The target was a bacterial nuclear transport factor 2 family protein.

Target sequence: MQPEEIRAIIKQAGDAWVKEDAEAFASLFGQEGEFIVPGNRWVGRDTIRDVAEGFFKSYSNIKVEIKQIIIEGDRAAVEWYWEDREDATNRLNRADDAIVIEFKNDQIVRFREYIDTQTWGG

Starting nanobody, numbered sequentially along the chain: QVQLVESGGGLVQAGGSLRLSCAASGRTFINLAMGWFRQAPGKEREFVAAISAFFGITYYADSVKGRFTISRDNAKNTVYLQMNSLKPEDTAVYYCAAHNNFRGRHVDPEDYNYWGQGTQVTVSS

Predicted complex (target, then binder):
């Protein structure tokens, strides 16, 4: 993939979270794509869509600010700021995420997040 | 969308064992992280154990480590809590809970979206 195409997919992933659009996020993945966070892994577009939909039922006002994108071939590392609001409590949850992404056939095959809340008292 | 039903509670003597079960119905069980919480009279609900959705990574409160084991059977849509070496202070209503908050911590009750009705565990001395 060209670097510009990789950057576009990464921006679309951030935008999907901000727009609370589970289908838009899941559609970026290949059919057997992996979504990985601390403690959890989900495989396949339908499962990934369900995870995002479940999150949006309880969390809102999502902000994503891309800080850096490093690209090597069909792989990328992303640093972004994350913020969401827990609807039941109005608690703000903030994090610095590092994300390692692998691409194949213009689709995400692995999207692995490391979620660091330490700076924000998490 | 997800219904959780606990069973296996009861009266047991100190040093004894119980196995709690939590049957899940509704949406895809394998996508849900599962946990057990407990609440004694006059106390806040506290974390006991959790198991992650796919990797099956387990987490335990310090007070139960080495005595309790959480496990899941995805074919039966069921989570278990094997409780060994029970103590009077383990007396509580035990609640099964589930969530799909990919950014949450497994120990915080606020990250759990679905809750069972609870099952009473009483440990006599």
């Amino acid at each position: 993939m060209q670097p510009e195409e990789i950057r576009a997919i990464i921006k679309q992933a951030g935008d999907a979270w901000v727009k609370e659009d589970a289908e838009a996020f899941a559609s970026l993945f290949g059919q057997e794509g992996e979504f990985i966070v601390p403690g959890n892994r989900w495989v396949g577009r339908d499962t990934i869509r369900d995870v995002a939909e479940g999150f949006f039922k309880s969390y809102s006002n999502i902000k994503v600010e891309i800080k850096q994108i490093i690209i090597e071939g069909d792989r990328a590392a992303v640093e972004w700021y994350w913020e969401d609001r827990e609807d039941a409590t109005n608690r703000l949850n903030r994090a610095d995420d590092a994300i390692v992404i692998e691409f194949k056939n213009d689709q995400i095959v692995r999207f692995r997040e490391y979620i660091d809340t330490q700076t924000w008292g998490g | 969308q997800v219904q959780l039903v606990e069973s296996g509670g009861g009266l047991v003597q100190a040093g004894g064992s119980l196995r709690l079960s939590c049957a899940a119905s509704g949406r895809t069980f394998i996508n849900l992280a599962m946990g057990w919480f407990r609440q004694a009279p006059g106390k806040e609900r506290e974390f006991v154990a959790a198991i992650s959705a796919f990797f099956g990574i387990t987490y335990y409160a310090d007070s139960v480590k080495g005595r309790f084991t959480i496990s899941r059977d995805n074919a039966k849509n069921t989570v278990y809590l094997q409780m060994n070496s029970l103590k009077p202070e383990d007396t509580a209503v035990y609640y099964c809970a589930a969530h799909n908050n990919f950014r949450g911590r497994h120990v915080d009750p606020e990250d759990y979206n679905y809750w069972g009705q609870g099952t009473q565990v009483t440990v006599s001395s």

All structures and binding changes described here were predicted by computer, and none was measured experimentally.

The first variant carried R103V and D108W, both in the nanobody's CDR3. Arg103 had lain against the target's Phe55, Trp82 and Ile115 while forming salt bridges with Asp97 and Glu113, and Asp108 had paired with target Arg91. The swaps were predicted to impair binding severely, so the starting design remained the incumbent, the best so far. The variant could not be placed reliably on the target. Losing the charge pairs was a plausible cause, though the share of each swap was unknown.

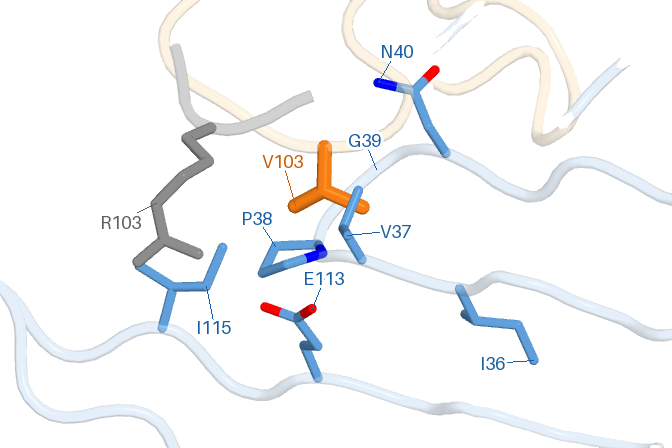
R103V near target Val37, Glu113 and Ile115, with the old side chain gray, the new one orange and target residues blue. Only one of the repeated predictions is pictured each time, with dashes for its possible hydrogen bonds; the description keeps to bonds found in a majority of the models.

The next variant combined F54W in CDR2 with F102W in CDR3. Phe54 had rested on target Arg41, while Phe102 had occupied a hydrophobic pocket lined by the target's Trp17, Phe35, Val37, Trp42, Val51, Phe55 and Trp82. The calculation strongly disfavored the pair and gave no dependable binding mode. Tryptophan's larger ring may have overfilled the pocket, but the swap at 54 could also have contributed.

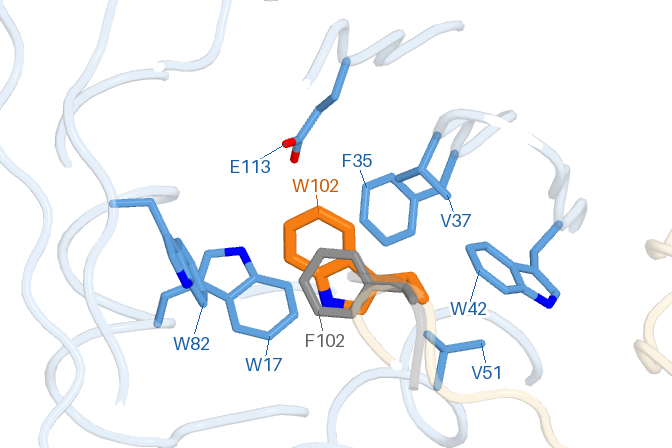
F102W among target Trp17, Phe35, Val37, Trp42, Val51 and Trp82.

S52T and F54L were tried together in CDR2, where Ser52 had hydrogen-bonded to the backbone of target Gly39 and Phe54 had leaned on target Arg41. They were predicted to be harmful, and the variant's position on the target was uncertain. Threonine's extra methyl might have crowded the target backbone, or leucine might have been a poor substitute for a flat ring.

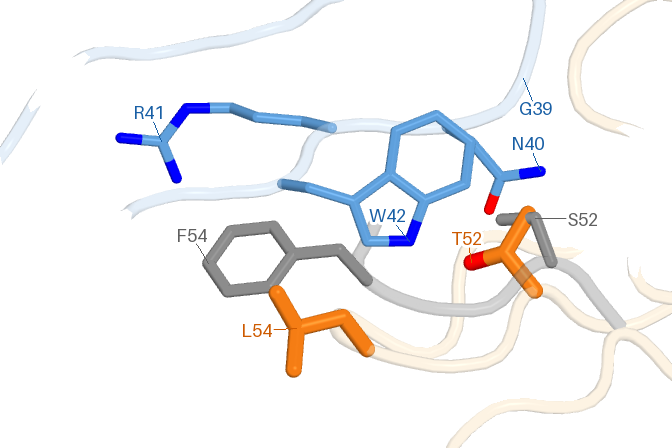
S52T and F54L beside target Gly39, Asn40, Arg41 and Trp42.

In CDR3, F102L replaced the ring in the hydrophobic pocket, and D111V removed an aspartate that had hydrogen-bonded to target Tyr59 but sat near the like-charged Glu86. This variant was predicted to impair binding greatly, and no credible complex emerged. Leucine may have left the pocket underfilled, and valine could not supply the hydrogen bond. Any relief of repulsion apparently failed to compensate.

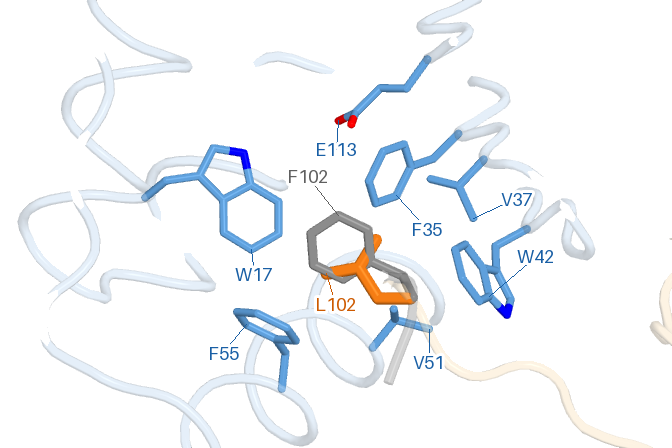
F102L with target Trp17, Phe35, Val37, Trp42, Val51 and Phe55.

R103L, made alone, put a hydrophobic side chain in place of the arginine that had reached past target Phe55, Trp82 and Ile115 to Asp97 and Glu113. It was strongly disfavored by the calculation, which found no convincing fit. Leucine could in principle suit the nonpolar walls, but it is shorter and offers the acids no partner. This suggested that hydrophobic character was not enough here.

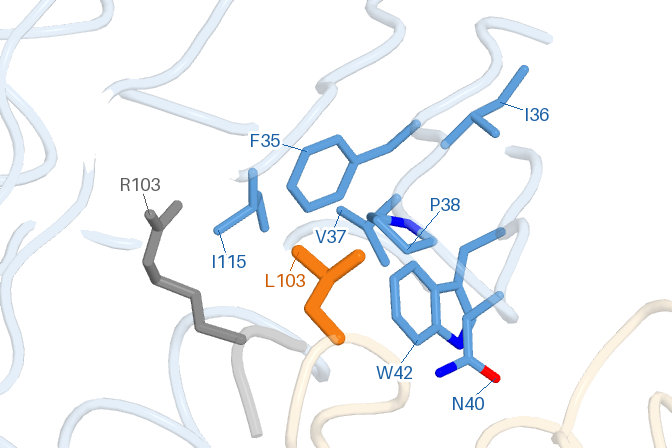
R103L near target Phe35, Val37, Trp42 and Ile115.

Another variant paired R27A in CDR1 with A53Q in CDR2. Arg27 had only grazed target Asp50, and Ala53 had hydrogen-bonded through its backbone to target Asn40. The pair was predicted to improve binding, and this variant became the incumbent. Ala27 made no lasting contact, while Gln53 lay against target Trp42 in place of the earlier bond. The nanobody's Phe54 gained packing on the target helix at Asp50 and Val51, and its Glu110 added a backbone hydrogen bond to target Arg91. A closer seating of CDR2 may explain the gain, though neither swap was tested alone.

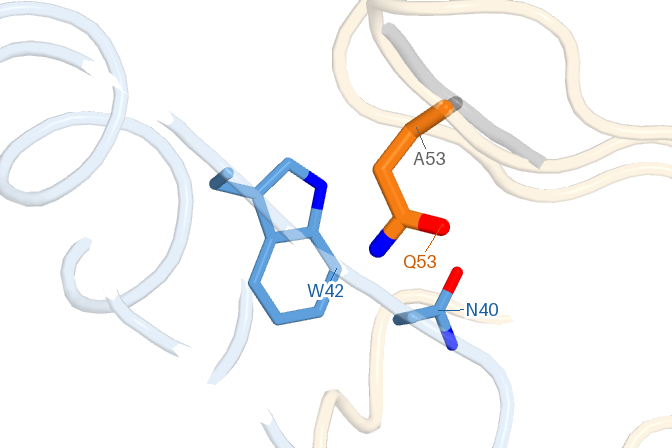
A53Q beside target Asn40 and Trp42.

On that background, N31Y in CDR1 and S52Q in CDR2 enlarged two residues that now made only glancing contact, Asn31 with target Asp50 and Ser52 with target Asn40. The calculation disfavored the variant, and the incumbent stood. Tyr31 found no stable partner. Gln52 packed on target Gly39 and Asn40 and hydrogen-bonded to the latter, but Gln53 came off target Trp42, and Phe54 came off Asp50 and Val51. The new bond seemed to have cost more useful packing nearby.

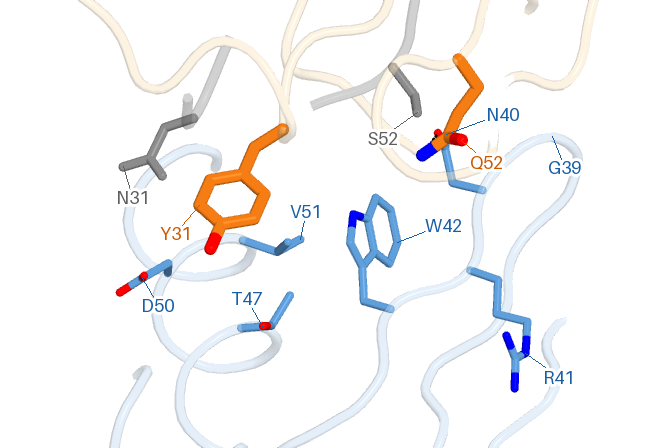
N31Y and S52Q with target Gly39, Asn40, Trp42, Asp50 and Val51.

F54P and R103Y came next. In the incumbent, Phe54 had covered target Trp42, Thr47, Asp50 and Val51, and Arg103 had retained its salt bridges to Asp97 and Glu113. The combination was predicted to be very harmful and yielded no trustworthy pose. Tyrosine lacked the positive charge, while proline both removed an aromatic surface and constrained the CDR2 backbone. Either could have been enough.

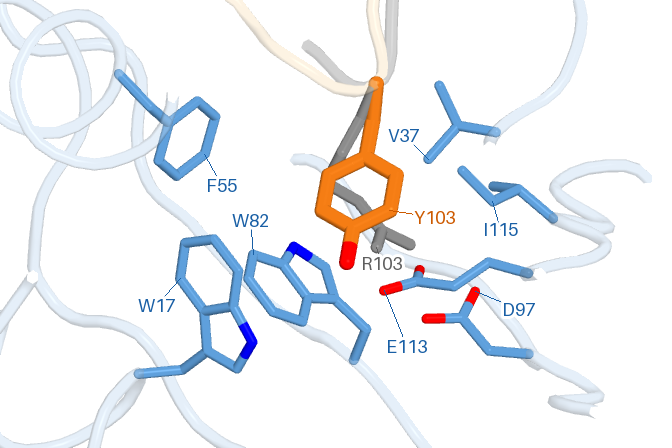
R103Y among target Phe55, Trp82, Asp97, Glu113 and Ile115.

N100Y and N113R altered two asparagines in CDR3. Asn100 had sat against the target helix at Gly54, hydrogen-bonding to Ser58 and to the backbone of Gly54 and Phe55. Asn113 had packed on target Tyr59 and hydrogen-bonded to it and to Glu86. Binding was predicted to be greatly impaired, with no well-defined complex. Although arginine might have paired with Glu86, both replacements were much larger and may have disrupted these short-range bonds.

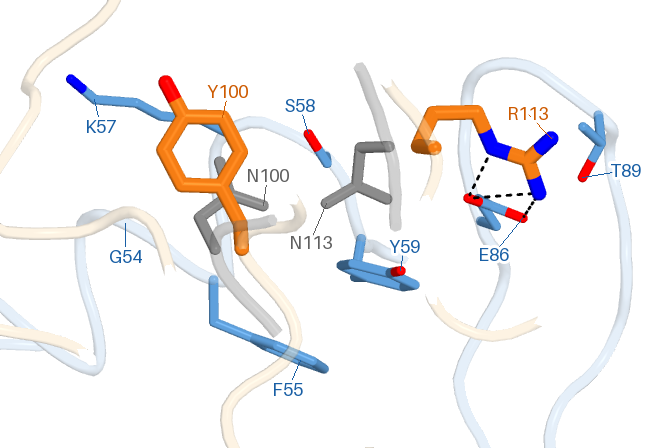
N100Y and N113R near target Gly54, Phe55, Ser58, Tyr59 and Glu86.

N100I changed only the asparagine that had bonded to target Ser58 and the helix backbone. The calculation strongly disfavored it and could not settle on a binding mode. Isoleucine is branched and cannot hydrogen-bond through its side chain. Together with the tyrosine variant, this suggested that a compact polar residue fitted best against the helix at Gly54.

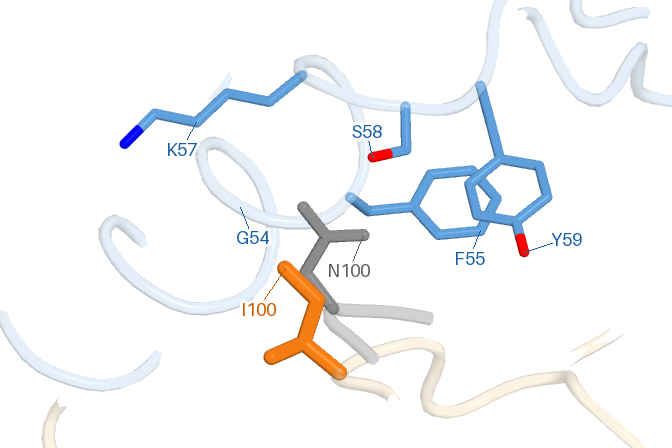
N100I beside target Gly54, Phe55 and Ser58.

R103F was then combined with E110D, also in CDR3. Arg103 had paired with target Asp97 and Glu113, and Glu110 had held target Arg91 through a salt bridge and a backbone hydrogen bond. The swaps were predicted to be highly harmful, and the placement was unreliable. Aspartate kept the charge with less reach, but its effect could not be separated from the loss of Arg103, whose replacement by leucine alone had caused a large predicted drop.

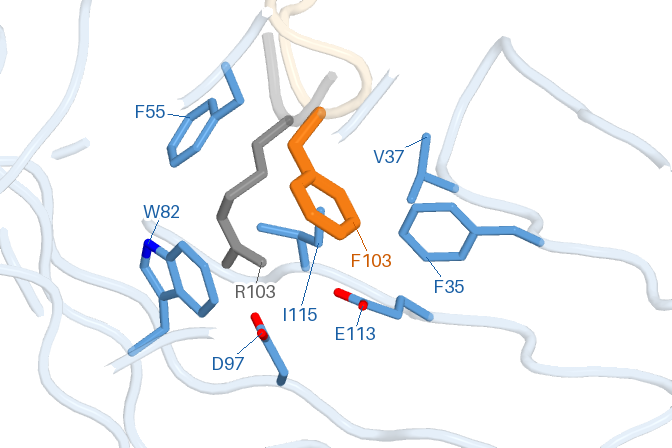
R103F among target Phe55, Trp82, Asp97, Glu113 and Ile115.

R103K kept a positive charge at the position that had bridged target Asp97 and Glu113 and packed on Phe55, Trp82 and Ile115. It was predicted to impair binding sharply, again without a dependable pose. Charge alone therefore seemed insufficient. Arginine's longer reach and flat guanidinium group probably let it engage both acids while lying against the aromatic walls, which none of the substitutes could reproduce.

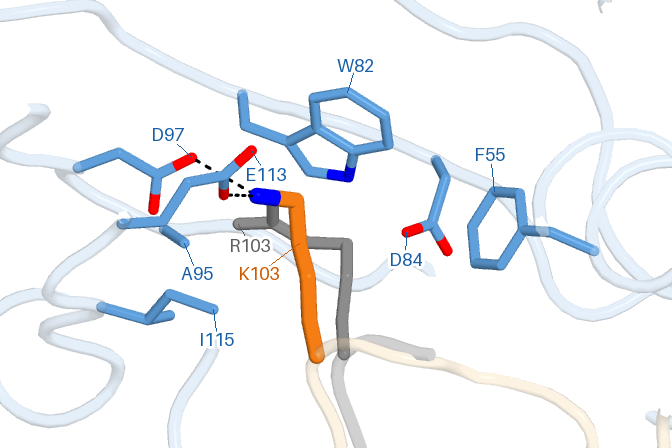
R103K with target Phe55, Trp82, Asp97, Glu113 and Ile115.

N101I replaced a CDR3 asparagine that had touched the target's Phe55 and Tyr59 and hydrogen-bonded to that tyrosine. The swap was heavily disfavored by the calculation, and no credible complex formed. Aromatic neighbors might seem to invite a hydrophobic residue, but the amide's hydrogen bond probably mattered, perhaps by positioning the loop just ahead of Phe102 and Arg103.

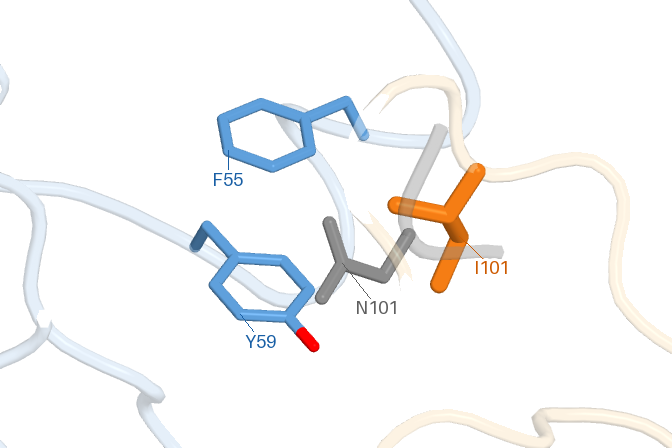
N101I beside target Phe55 and Tyr59.

Y59R in CDR2 was tried with N101L. The nanobody's own Tyr59 had packed on target Gly39 and bonded to its backbone, while Asn101 had bonded to the target's Tyr59. The pair was predicted to be very harmful and left the binding mode unresolved. Leucine, like isoleucine, lacked the amide at 101, so the loss could not be assigned specifically to the arginine.

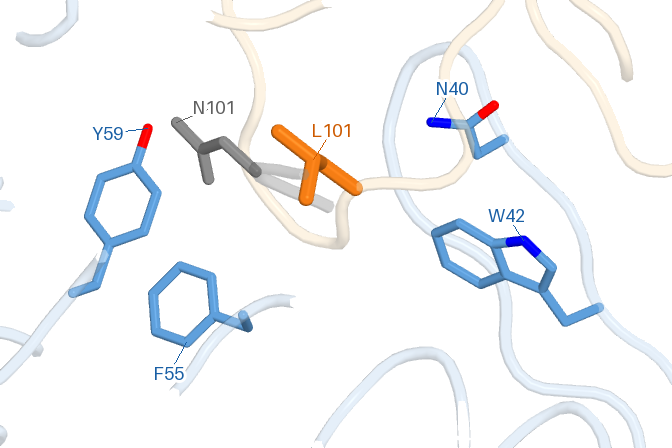
N101L near target Asn40, Trp42, Phe55 and Tyr59.

F54S and N113W shrank one side chain and enlarged another. Phe54 had spanned target Trp42, Thr47, Asp50 and Val51, and Asn113 had bonded to target Tyr59 and Glu86. The variant was predicted to impair binding and was not kept. Ser54 touched target Trp42 and hydrogen-bonded to Asn40 and the Arg41 backbone, but no longer reached the helix. Trp113 packed on target Ser58, Tyr59 and Ala88, keeping the bond to Tyr59 but not to Glu86. The nanobody's Ser52 and Gln53 gained hydrogen bonds, while its Phe55 lost packing and its Tyr59 lost the bond to target Gly39. The added contacts apparently did not repay the losses.

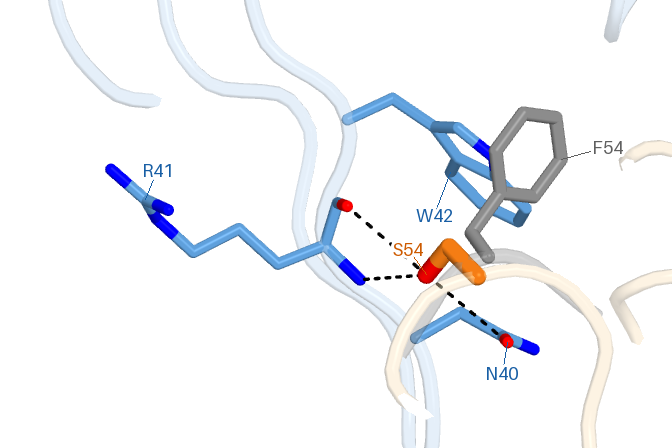
F54S beside target Asn40, Arg41 and Trp42.

F55N replaced the CDR2 phenylalanine that had rested on the target strand at Arg41, Trp42 and Val43. It was strongly favored by the calculation, and the variant became the incumbent. Asn55 still touched target Trp42 and added hydrogen bonds to Asn40 and the Arg41 backbone, although Asn101 lost its contact with the target's Phe55. This single swap suggested that the strand's available polar groups were better served by a small amide than by a bulky ring.

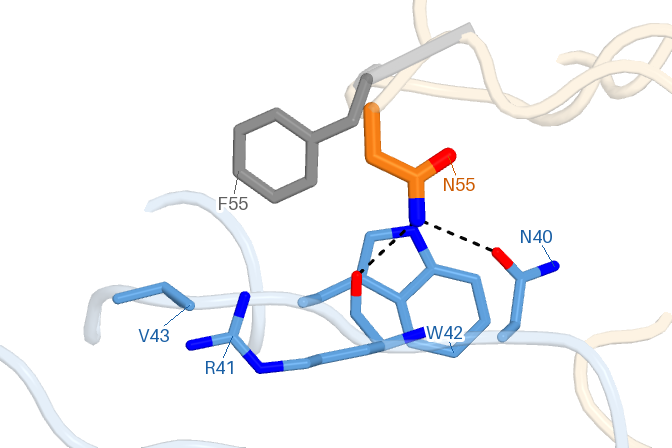
F55N with target Asn40, Arg41, Trp42 and Val43.

T28D and N31S were then made in CDR1. Thr28 had made no consistent contact, and Asn31 had only brushed target Asp50 and Lys57. The pair was predicted to improve binding greatly and was carried forward. Asp28 formed a salt bridge with target Lys57, which Ser31 touched only lightly. The nanobody's Tyr59 gained a hydrogen bond to target Asn40, while Phe54 lost its contact with Trp42. The new charge pair was the likeliest reason, though the serine may have helped.

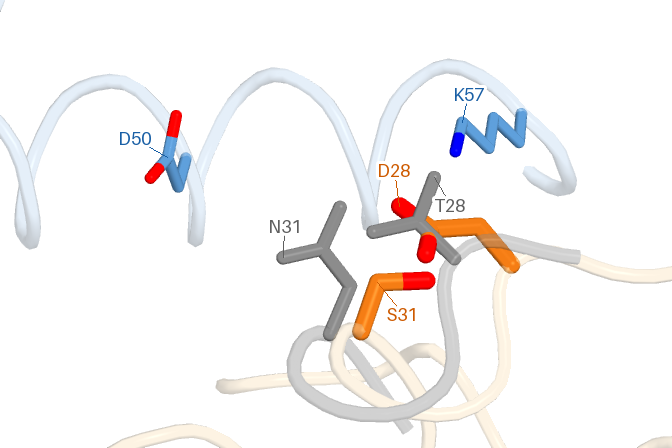
T28D and N31S near target Asp50 and Lys57.

The best design overall carried R27A, T28D, N31S, A53Q and F55N. It was strongly favored over the start by the calculation, and its interface was modelled with confidence.

Final sequence: QVQLVESGGGLVQAGGSLRLSCAASGADFISLAMGWFRQAPGKEREFVAAISQFNGITYYADSVKGRFTISRDNAKNTVYLQMNSLKPEDTAVYYCAAHNNFRGRHVDPEDYNYWGQGTQVTVSS

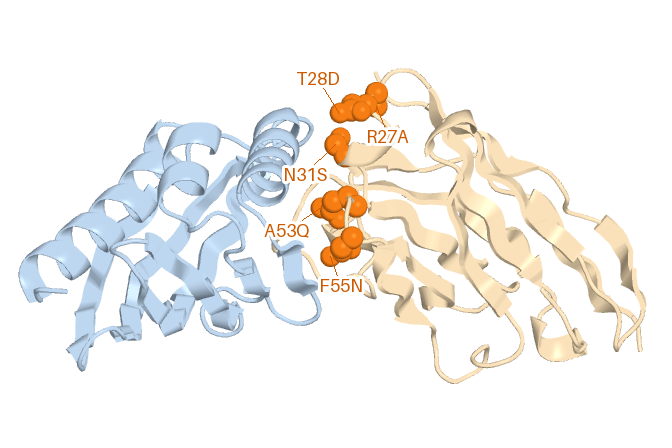
The whole final complex, with the target pale blue, the nanobody pale orange and the side chains that differ from the start as orange spheres.

The predictions favored a binder anchored by its original CDR3. Arg103 supplied the long, positively charged side chain for target Asp97 and Glu113, and Phe102 filled the pocket around target Trp17, Phe35, Val37, Trp42, Val51 and Phe55. Small amides at 100 and 101 suited target Ser58 and Tyr59. Asn113 bonded to target Tyr59 and Glu86, and Glu110 paired with Arg91, although these two and Phe102 were only changed alongside other residues.

The predicted gains came in the other loops. The calculation favored asparagine at 55 against the target's Asn40–Trp42 strand and, within paired swaps, glutamine at 53 on Trp42 and aspartate at 28 facing Lys57. Phenylalanine was retained at 54 against the helix at Thr47, Asp50 and Val51. The predictions argued against replacing Arg103, even with lysine, and against hydrophobic side chains at 100 or 101. Less conclusively, they disfavored resizing Phe102, replacing Phe54, or adding contacts at the expense of packing already in place.